# Side-chain replacements in a nanobody against a bacterial cytoplasmic protein

The binder covers a patch of strands and neighbouring loops on its target, a bacterial cytoplasmic protein. The strands present methionine, phenylalanine and tryptophan beside a lysine, while the loops offer exposed backbone and polar side chains. The structures and binding effects described here are all computed, not measured.

Target sequence: MSGHRDPGLDTLLDLDGQMLFVDPEGGHWVKFIVTRVPASPEKPHGLDYSLTLHGPSGERLVGFDNAHPVGRGRRGEPMDHRHRLQTVKPYAYEDAATLLADFWQAVDAVLKERGAL

Starting nanobody: QVQLVESGGGLVQPGGSLRLSCVASGFAFSDYSGLTVGWFRQAPGKEREGLSLINVGPSGYTSYSDSVKGRFTISRDNAKNTVYLQMNSLKPEDTAVYYCVANGNVGSREFTYWGQGTQVTVSS

A model of the two together, with the target as the first chain:
Amino acid sequence: MSGHRDPGLDTLLDLDGQMLFVDPEGGHWVKFIVTRVPASPEKPHGLDYSLTLHGPSGERLVGFDNAHPVGRGRRGEPMDHRHRLQTVKPYAYEDAATLLADFWQAVDAVLKERGAL
Amino acid sequence: QVQLVESGGGLVQPGGSLRLSCVASGFAFSDYSGLTVGWFRQAPGKEREGLSLINVGPSGYTSYSDSVKGRFTISRDNAKNTVYLQMNSLKPEDTAVYYCVANGNVGSREFTYWGQGTQVTVSS
């Protein structure tokens, strides 16, 4: 159990299937895919999620997901990770509210670097 | 093989309307959850601009860029594997090549496919 309850979980689940343009010129957009799954060592929070930012060519610029192992992933360990451009790192899931805040912070950083804000 | 084919472009006077179609082949919308189809455009000398997106799964969510909100409407007909863009109150600045795009996942692999584009010209 992620501490007690998962703050923000209802908000995160309500985003499933949504897409939004995130810059005035319409060149960048985010997509949310979130579903409940049985809890497991790889997915101890009981979620399948993919939160992504895309650029004008449809390429993924930011991604937070748990769909596959990353780097030297070990069996029975959480598969949560984040993508930023070409870089992939493990991600320590705390709760849904923190995940969303971290995602939006990463999106904002990439948009600023690209001059889209 | 996956293919997106746009149609419905052409020449129209300012204030007029057009309806674009994007027909997908090589996959069925119903085969994927979370599949997003959208419309982008590119005018000469300008960057490609996103206009509208639709989730063609059960949720049916739509999104519009500010430049077209209120004038353009995206819709789908999953039985025909088709997404539409109804464009009303057209302006000369809407002149561009309009592209259909599909974005989705097969397991952990994300894919993006683009159509070849259809020309829309808004001129007196």

Numbering runs sequentially along each chain and follows no antibody scheme. Each variant is made from, and compared with, the best design so far, initially the starting nanobody.

1. Is the variant with tryptophan in place of Tyr61 and proline in place of Asn103 predicted to be an improvement? No, it is a large step backward. Tyr61 in CDR2 rests on target Gly17 and Gln18, while Asn103 in CDR3 lies against target Trp29 and hydrogen-bonds to Lys31. The variant cannot be placed reliably, so its contacts are unknown.

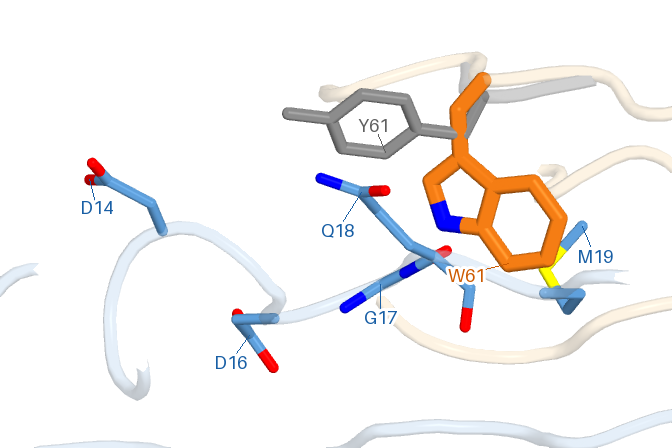
Tryptophan (orange) in place of Tyr61 (gray), with the variant laid onto the earlier pose, near target Gly17, Gln18 and Met19 (blue). Only one of the repeated predictions is pictured each time, with dashes for its possible hydrogen bonds; the description keeps to bonds found in a majority of the models.

2. What would you expect from valine in place of Ser59 and tyrosine in place of Asn103? Expect much weaker binding. Ser59 in CDR2 only grazes target Gly17, whereas Asn103 engages Trp29 and Lys31. No dependable pose emerges; a ring may be too bulky at 103, though neither replacement is tested alone.

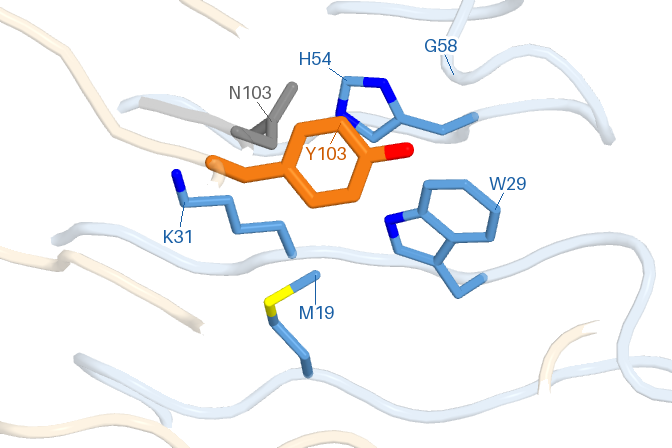
Tyrosine in place of Asn103, near target Trp29 and Lys31.

3. With tryptophan in place of Thr36 and asparagine in place of Tyr61, does the nanobody bind more or less avidly? Far less avidly, by prediction. Position 36 in CDR1 keeps target Met19 but trades Trp29 for Lys31, and Asn61 exchanges packing for a hydrogen bond to target Gly17's backbone. Contacts appear elsewhere, but binder Thr112 loses its bond to target Gly58, so the large indole may be shifting the interface.

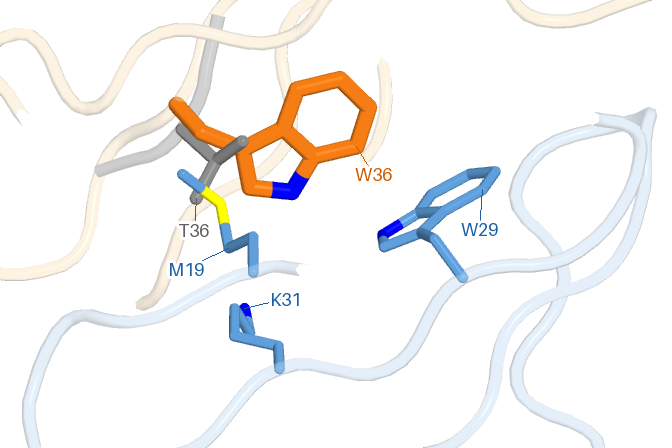
Tryptophan in place of Thr36, with target Met19, Trp29 and Lys31.

4. Would isoleucine in place of Thr36 and glutamate in place of Thr112 be worth keeping? Not especially; predicted binding barely changes. Ile36 adds target Lys31 to its packing on Met19 and Trp29. Glu112 in CDR3 still touches target Gly58 but no longer bonds to its backbone, and binder Ser63 and Trp114 also lose hydrogen bonds. Gains and losses may cancel.

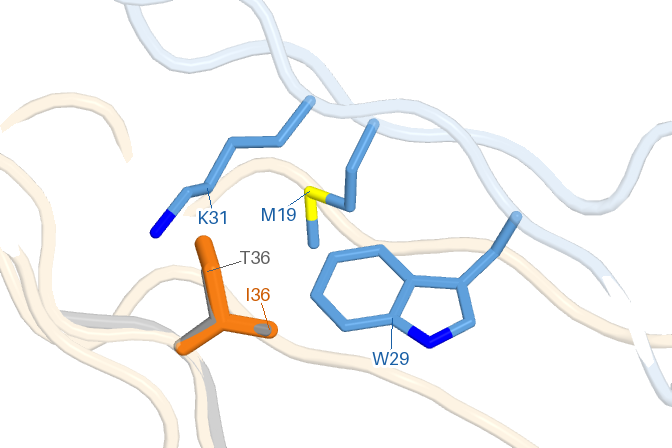
Isoleucine in place of Thr36, with target Met19, Trp29 and Lys31.

5. Is binding impaired by aspartate in place of Tyr61 and arginine in place of Thr112? Yes, predicted binding is severely impaired. The original residues lie against target Gly17 and Gly58, respectively. Charged groups may be hard to accommodate so near the backbone, but there is no reliable pose to confirm this.

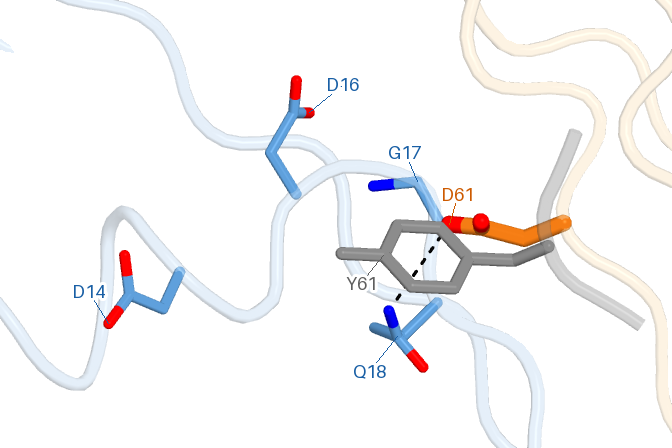
Aspartate in place of Tyr61, near target Asp14, Asp16, Gly17 and Gln18.

6. Are phenylalanine in place of Leu53 and glutamate in place of Tyr61 predicted to improve on the best design so far? No, they set it far back. Leu53 in CDR2 nestles among target Met19, Phe21 and Trp29, and the variant finds no convincing placement. A ring might crowd that hydrophobic cluster, or target Asp16 might repel Glu61.

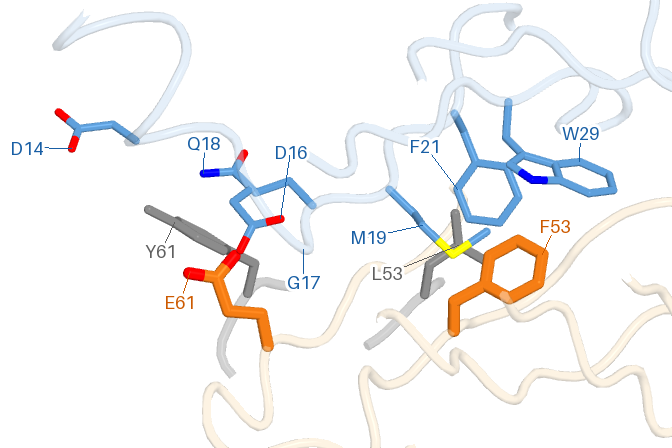
Phenylalanine in place of Leu53 and glutamate in place of Tyr61, with target Asp16, Met19, Phe21 and Trp29.

7. What should follow from tyrosine in place of Leu53 and leucine in place of Asn55? Expect far weaker binding. Asn55 in CDR2 touches target Met19 and hydrogen-bonds to Gly17's backbone. A leucine side chain cannot make that bond, and tyrosine may overfill Leu53's space, although the new pose is too uncertain to tell.

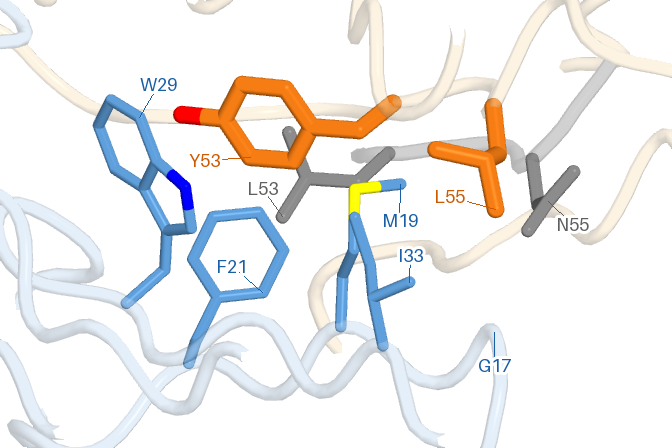
Tyrosine in place of Leu53 and leucine in place of Asn55, with target Gly17, Met19, Phe21 and Trp29.

8. After glutamine in place of Asn55 and tryptophan in place of Gly104, is binding more or less avid? Apparently neither; modelled binding looks unchanged. Gln55 loses the hydrogen bond but lies against target Gly17 and Met19, and position 104 in CDR3 only brushes target Lys31 either way. New contacts from binder Tyr61 to target Met19 and binder Asn105 to target Lys31 may compensate.

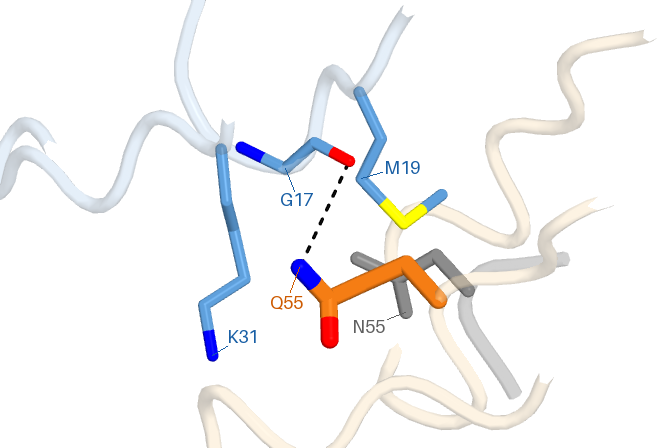
Glutamine in place of Asn55, near target Gly17 and Met19.

9. Would arginine in place of Asn103 and lysine in place of Ser108 be worth adopting? No, predicted binding declines sharply. The nanobody sits differently: position 103 leaves target Trp29 and Lys31 for Phe21, and position 108 in CDR3 leaves target His68 without finding a steady partner. Long cations may suit the surroundings of Lys31 poorly.

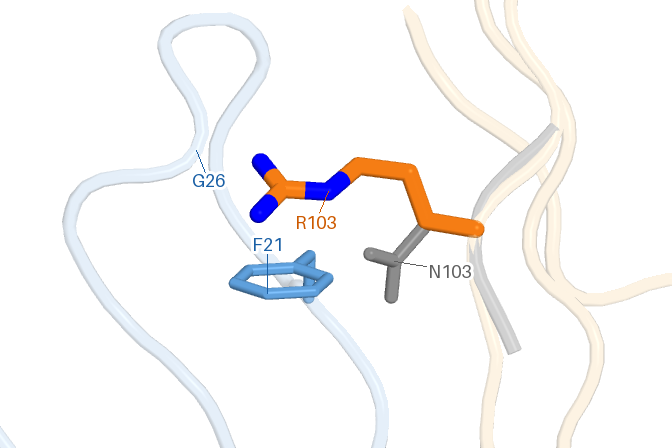
Arginine in place of Asn103, with the old binder laid onto the new pose, near target Phe21 and Gly26.

10. Does binding suffer with arginine in place of Asn55 and glycine in place of Ser108? Yes, it is predicted to suffer greatly. Asn55 bonds to target Gly17 and Ser108 leans on target His68, whereas the variant has no trustworthy pose. Arginine's bulk or glycine's flexibility could be responsible.

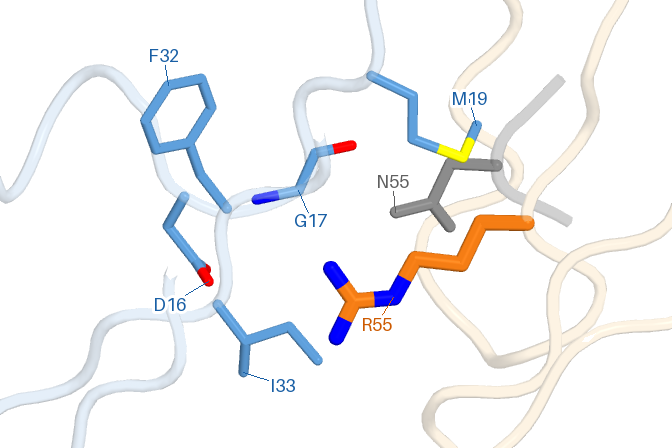
Arginine in place of Asn55, near target Gly17, Met19 and Ile33.

11. Is the variant with methionine in place of Ser59 and serine in place of Glu110 predicted to be an improvement? Yes, and both replacements are carried forward. Met59 makes no lasting target contact. Position 110 in CDR3 trades a hydrogen bond to target His54 for packing against Arg60, which also gains a backbone hydrogen bond with binder Ser108. That engagement of Arg60 may explain the gain.

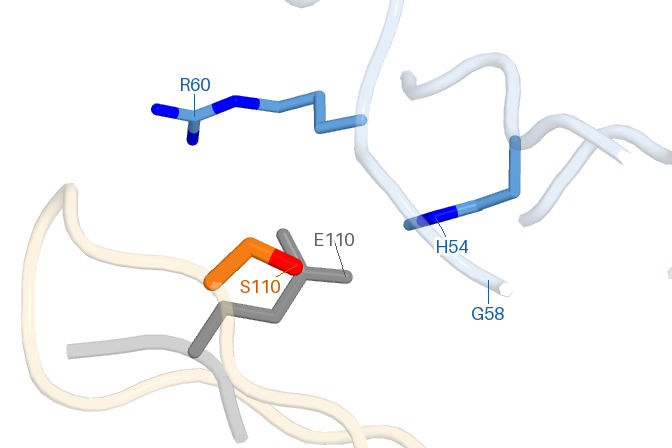
Serine in place of Glu110, with target His54, Gly58 and Arg60.

12. What would you expect from aspartate in place of Gly34 and isoleucine in place of Thr36? Expect stronger binding, probably; both are kept. Position 34 in CDR1 swaps a backbone hydrogen bond with target Lys31 for contact with Ile33, and Ile36 reaches Lys31 as well as Met19 and Trp29. Broader packing plausibly outweighs the lost bonds, which include a backbone bond between binder Asn103 and target Lys31.

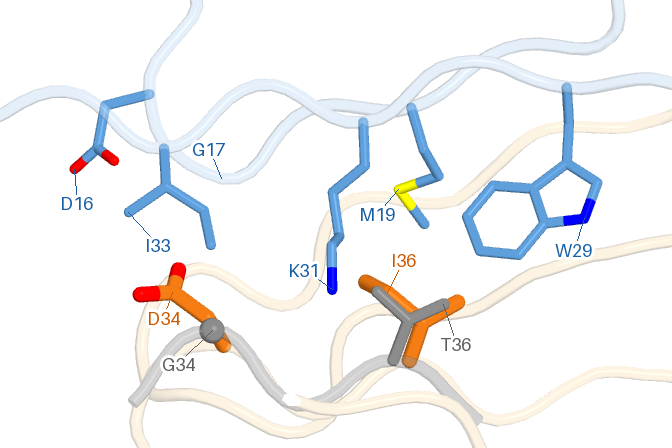
Aspartate in place of Gly34 and isoleucine in place of Thr36, with target Met19, Trp29, Lys31 and Ile33.

13. With glutamine in place of both Tyr61 and Thr112, does the nanobody bind more or less avidly? Much less avidly, the prediction suggests. Gln61 bonds to target Asp16's backbone but leaves Gln18. Position 112 moves its hydrogen bond from target Gly58 to Ser57, and binder Trp114 loses its own bond to Ser57. The new bonds seem poor substitutes.

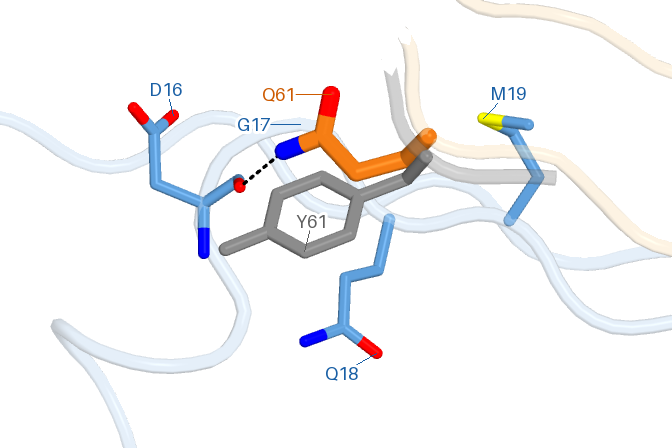
Glutamine in place of Tyr61, near target Asp16, Gly17 and Gln18.

14. Would alanine in place of Leu53 and tyrosine in place of Asn55 be worth keeping? No, computed binding falls steeply, with no credible pose. Alanine is probably too short to span target Met19, Phe21 and Trp29 as leucine does, and tyrosine may not fit where asparagine meets target Gly17.

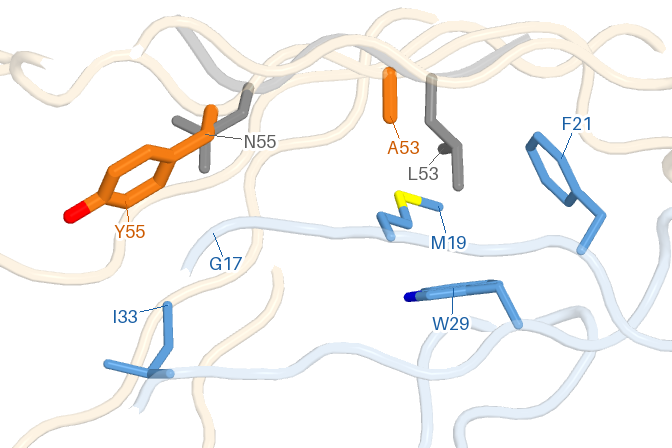
Alanine in place of Leu53 and tyrosine in place of Asn55, with target Gly17, Met19, Phe21 and Trp29.

15. Is binding impaired by aspartate in place of Asn105 and asparagine in place of Ser110? No, it is predicted to be preserved. Position 105 in CDR3 goes from skimming target Lys31 to forming a salt bridge with it, while position 110 makes only glancing contacts before and after. The bridge may merely repay the cost of stripping water from its charges.

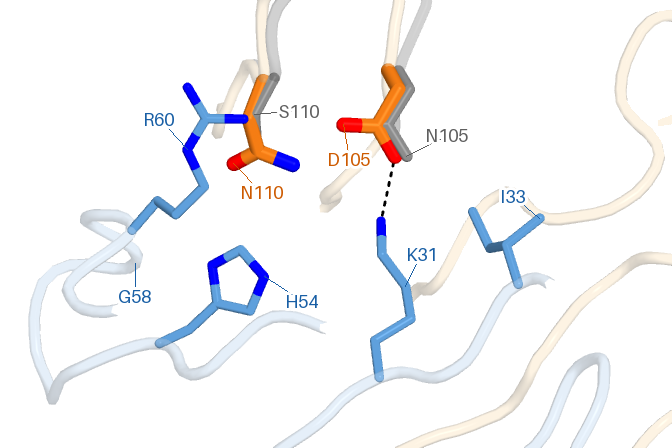
Aspartate in place of Asn105 and asparagine in place of Ser110, with target Lys31, His54 and Arg60.

16. Are valine in place of Ile36 and asparagine in place of Tyr61 predicted to beat the best design so far? No, the two designs are roughly equal. Val36 retains target Met19, Trp29 and Lys31, and Asn61 retains target Gly17 and Gln18. This points toward Trp36 as the trouble in variant 3, although the backgrounds differ.

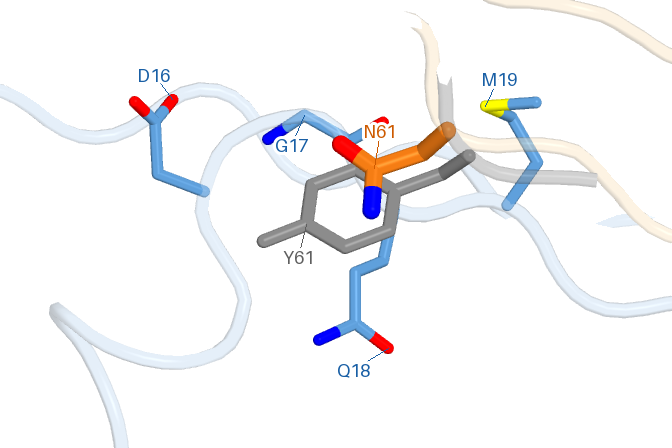
Asparagine in place of Tyr61, near target Gly17 and Gln18.

17. What should follow from glutamine in place of Asn105 and glutamate in place of Ser110? Expect stronger binding, probably; both are kept. Position 105 shifts its faint contact from target Lys31 to Ser50. The restored Glu110 regains its hydrogen bond to target His54 and now also forms a salt bridge with Arg60. That pairing may help, but variant 11 improves while removing glutamate, so context or the accompanying replacements must matter.

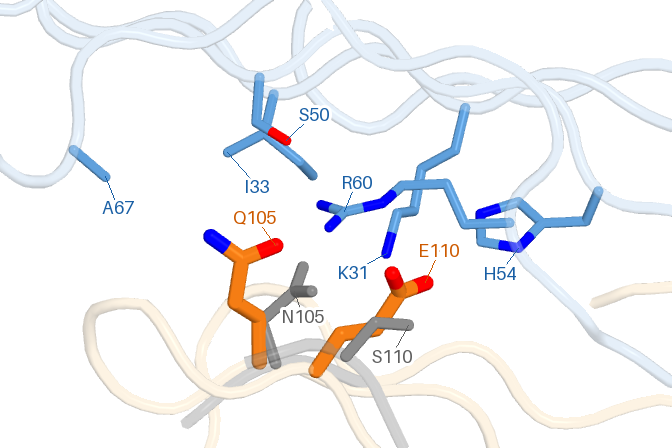
Glutamine in place of Asn105 and glutamate in place of Ser110, with target Lys31, Ser50, His54 and Arg60.

Variant 17 is the best overall, with a confidently modelled interface and far better predicted binding than the start. It differs from the start by Asp34, Ile36, Met59 and Gln105.

Final nanobody: QVQLVESGGGLVQPGGSLRLSCVASGFAFSDYSDLIVGWFRQAPGKEREGLSLINVGPMGYTSYSDSVKGRFTISRDNAKNTVYLQMNSLKPEDTAVYYCVANGQVGSREFTYWGQGTQVTVSS

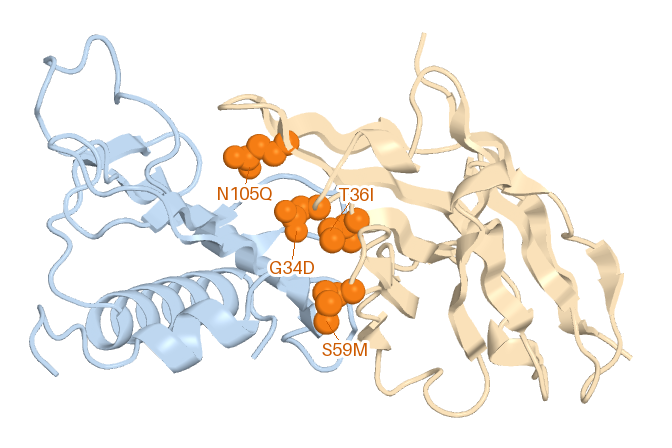
The final complex, with the target pale blue, the binder pale orange and side chains that differ from the start as orange spheres.

The predictions favor medium-sized aliphatic side chains over the target's hydrophobic strands: leucine at binder position 53 against Met19, Phe21 and Trp29, and isoleucine or valine at 36 against Met19, Trp29 and Lys31. Around that core they favor an amide at 55 and tyrosine or asparagine at 61 beside target Gly17, Asn103 against target Trp29 and Lys31, and Thr112 and Trp114 bonded to the backbone of target Gly58 and Ser57. In the final setting, binder Glu110 suits target His54 and Arg60, and binder Ser108 rests on target His68.

The predictions disfavor variants with aromatic rings at binder positions 36, 53, 55 or 103, alanine at 53, arginine at 55 or 103, proline at 103, or an acid at 61. Because the replacements come in pairs, each preference at a single position remains an inference.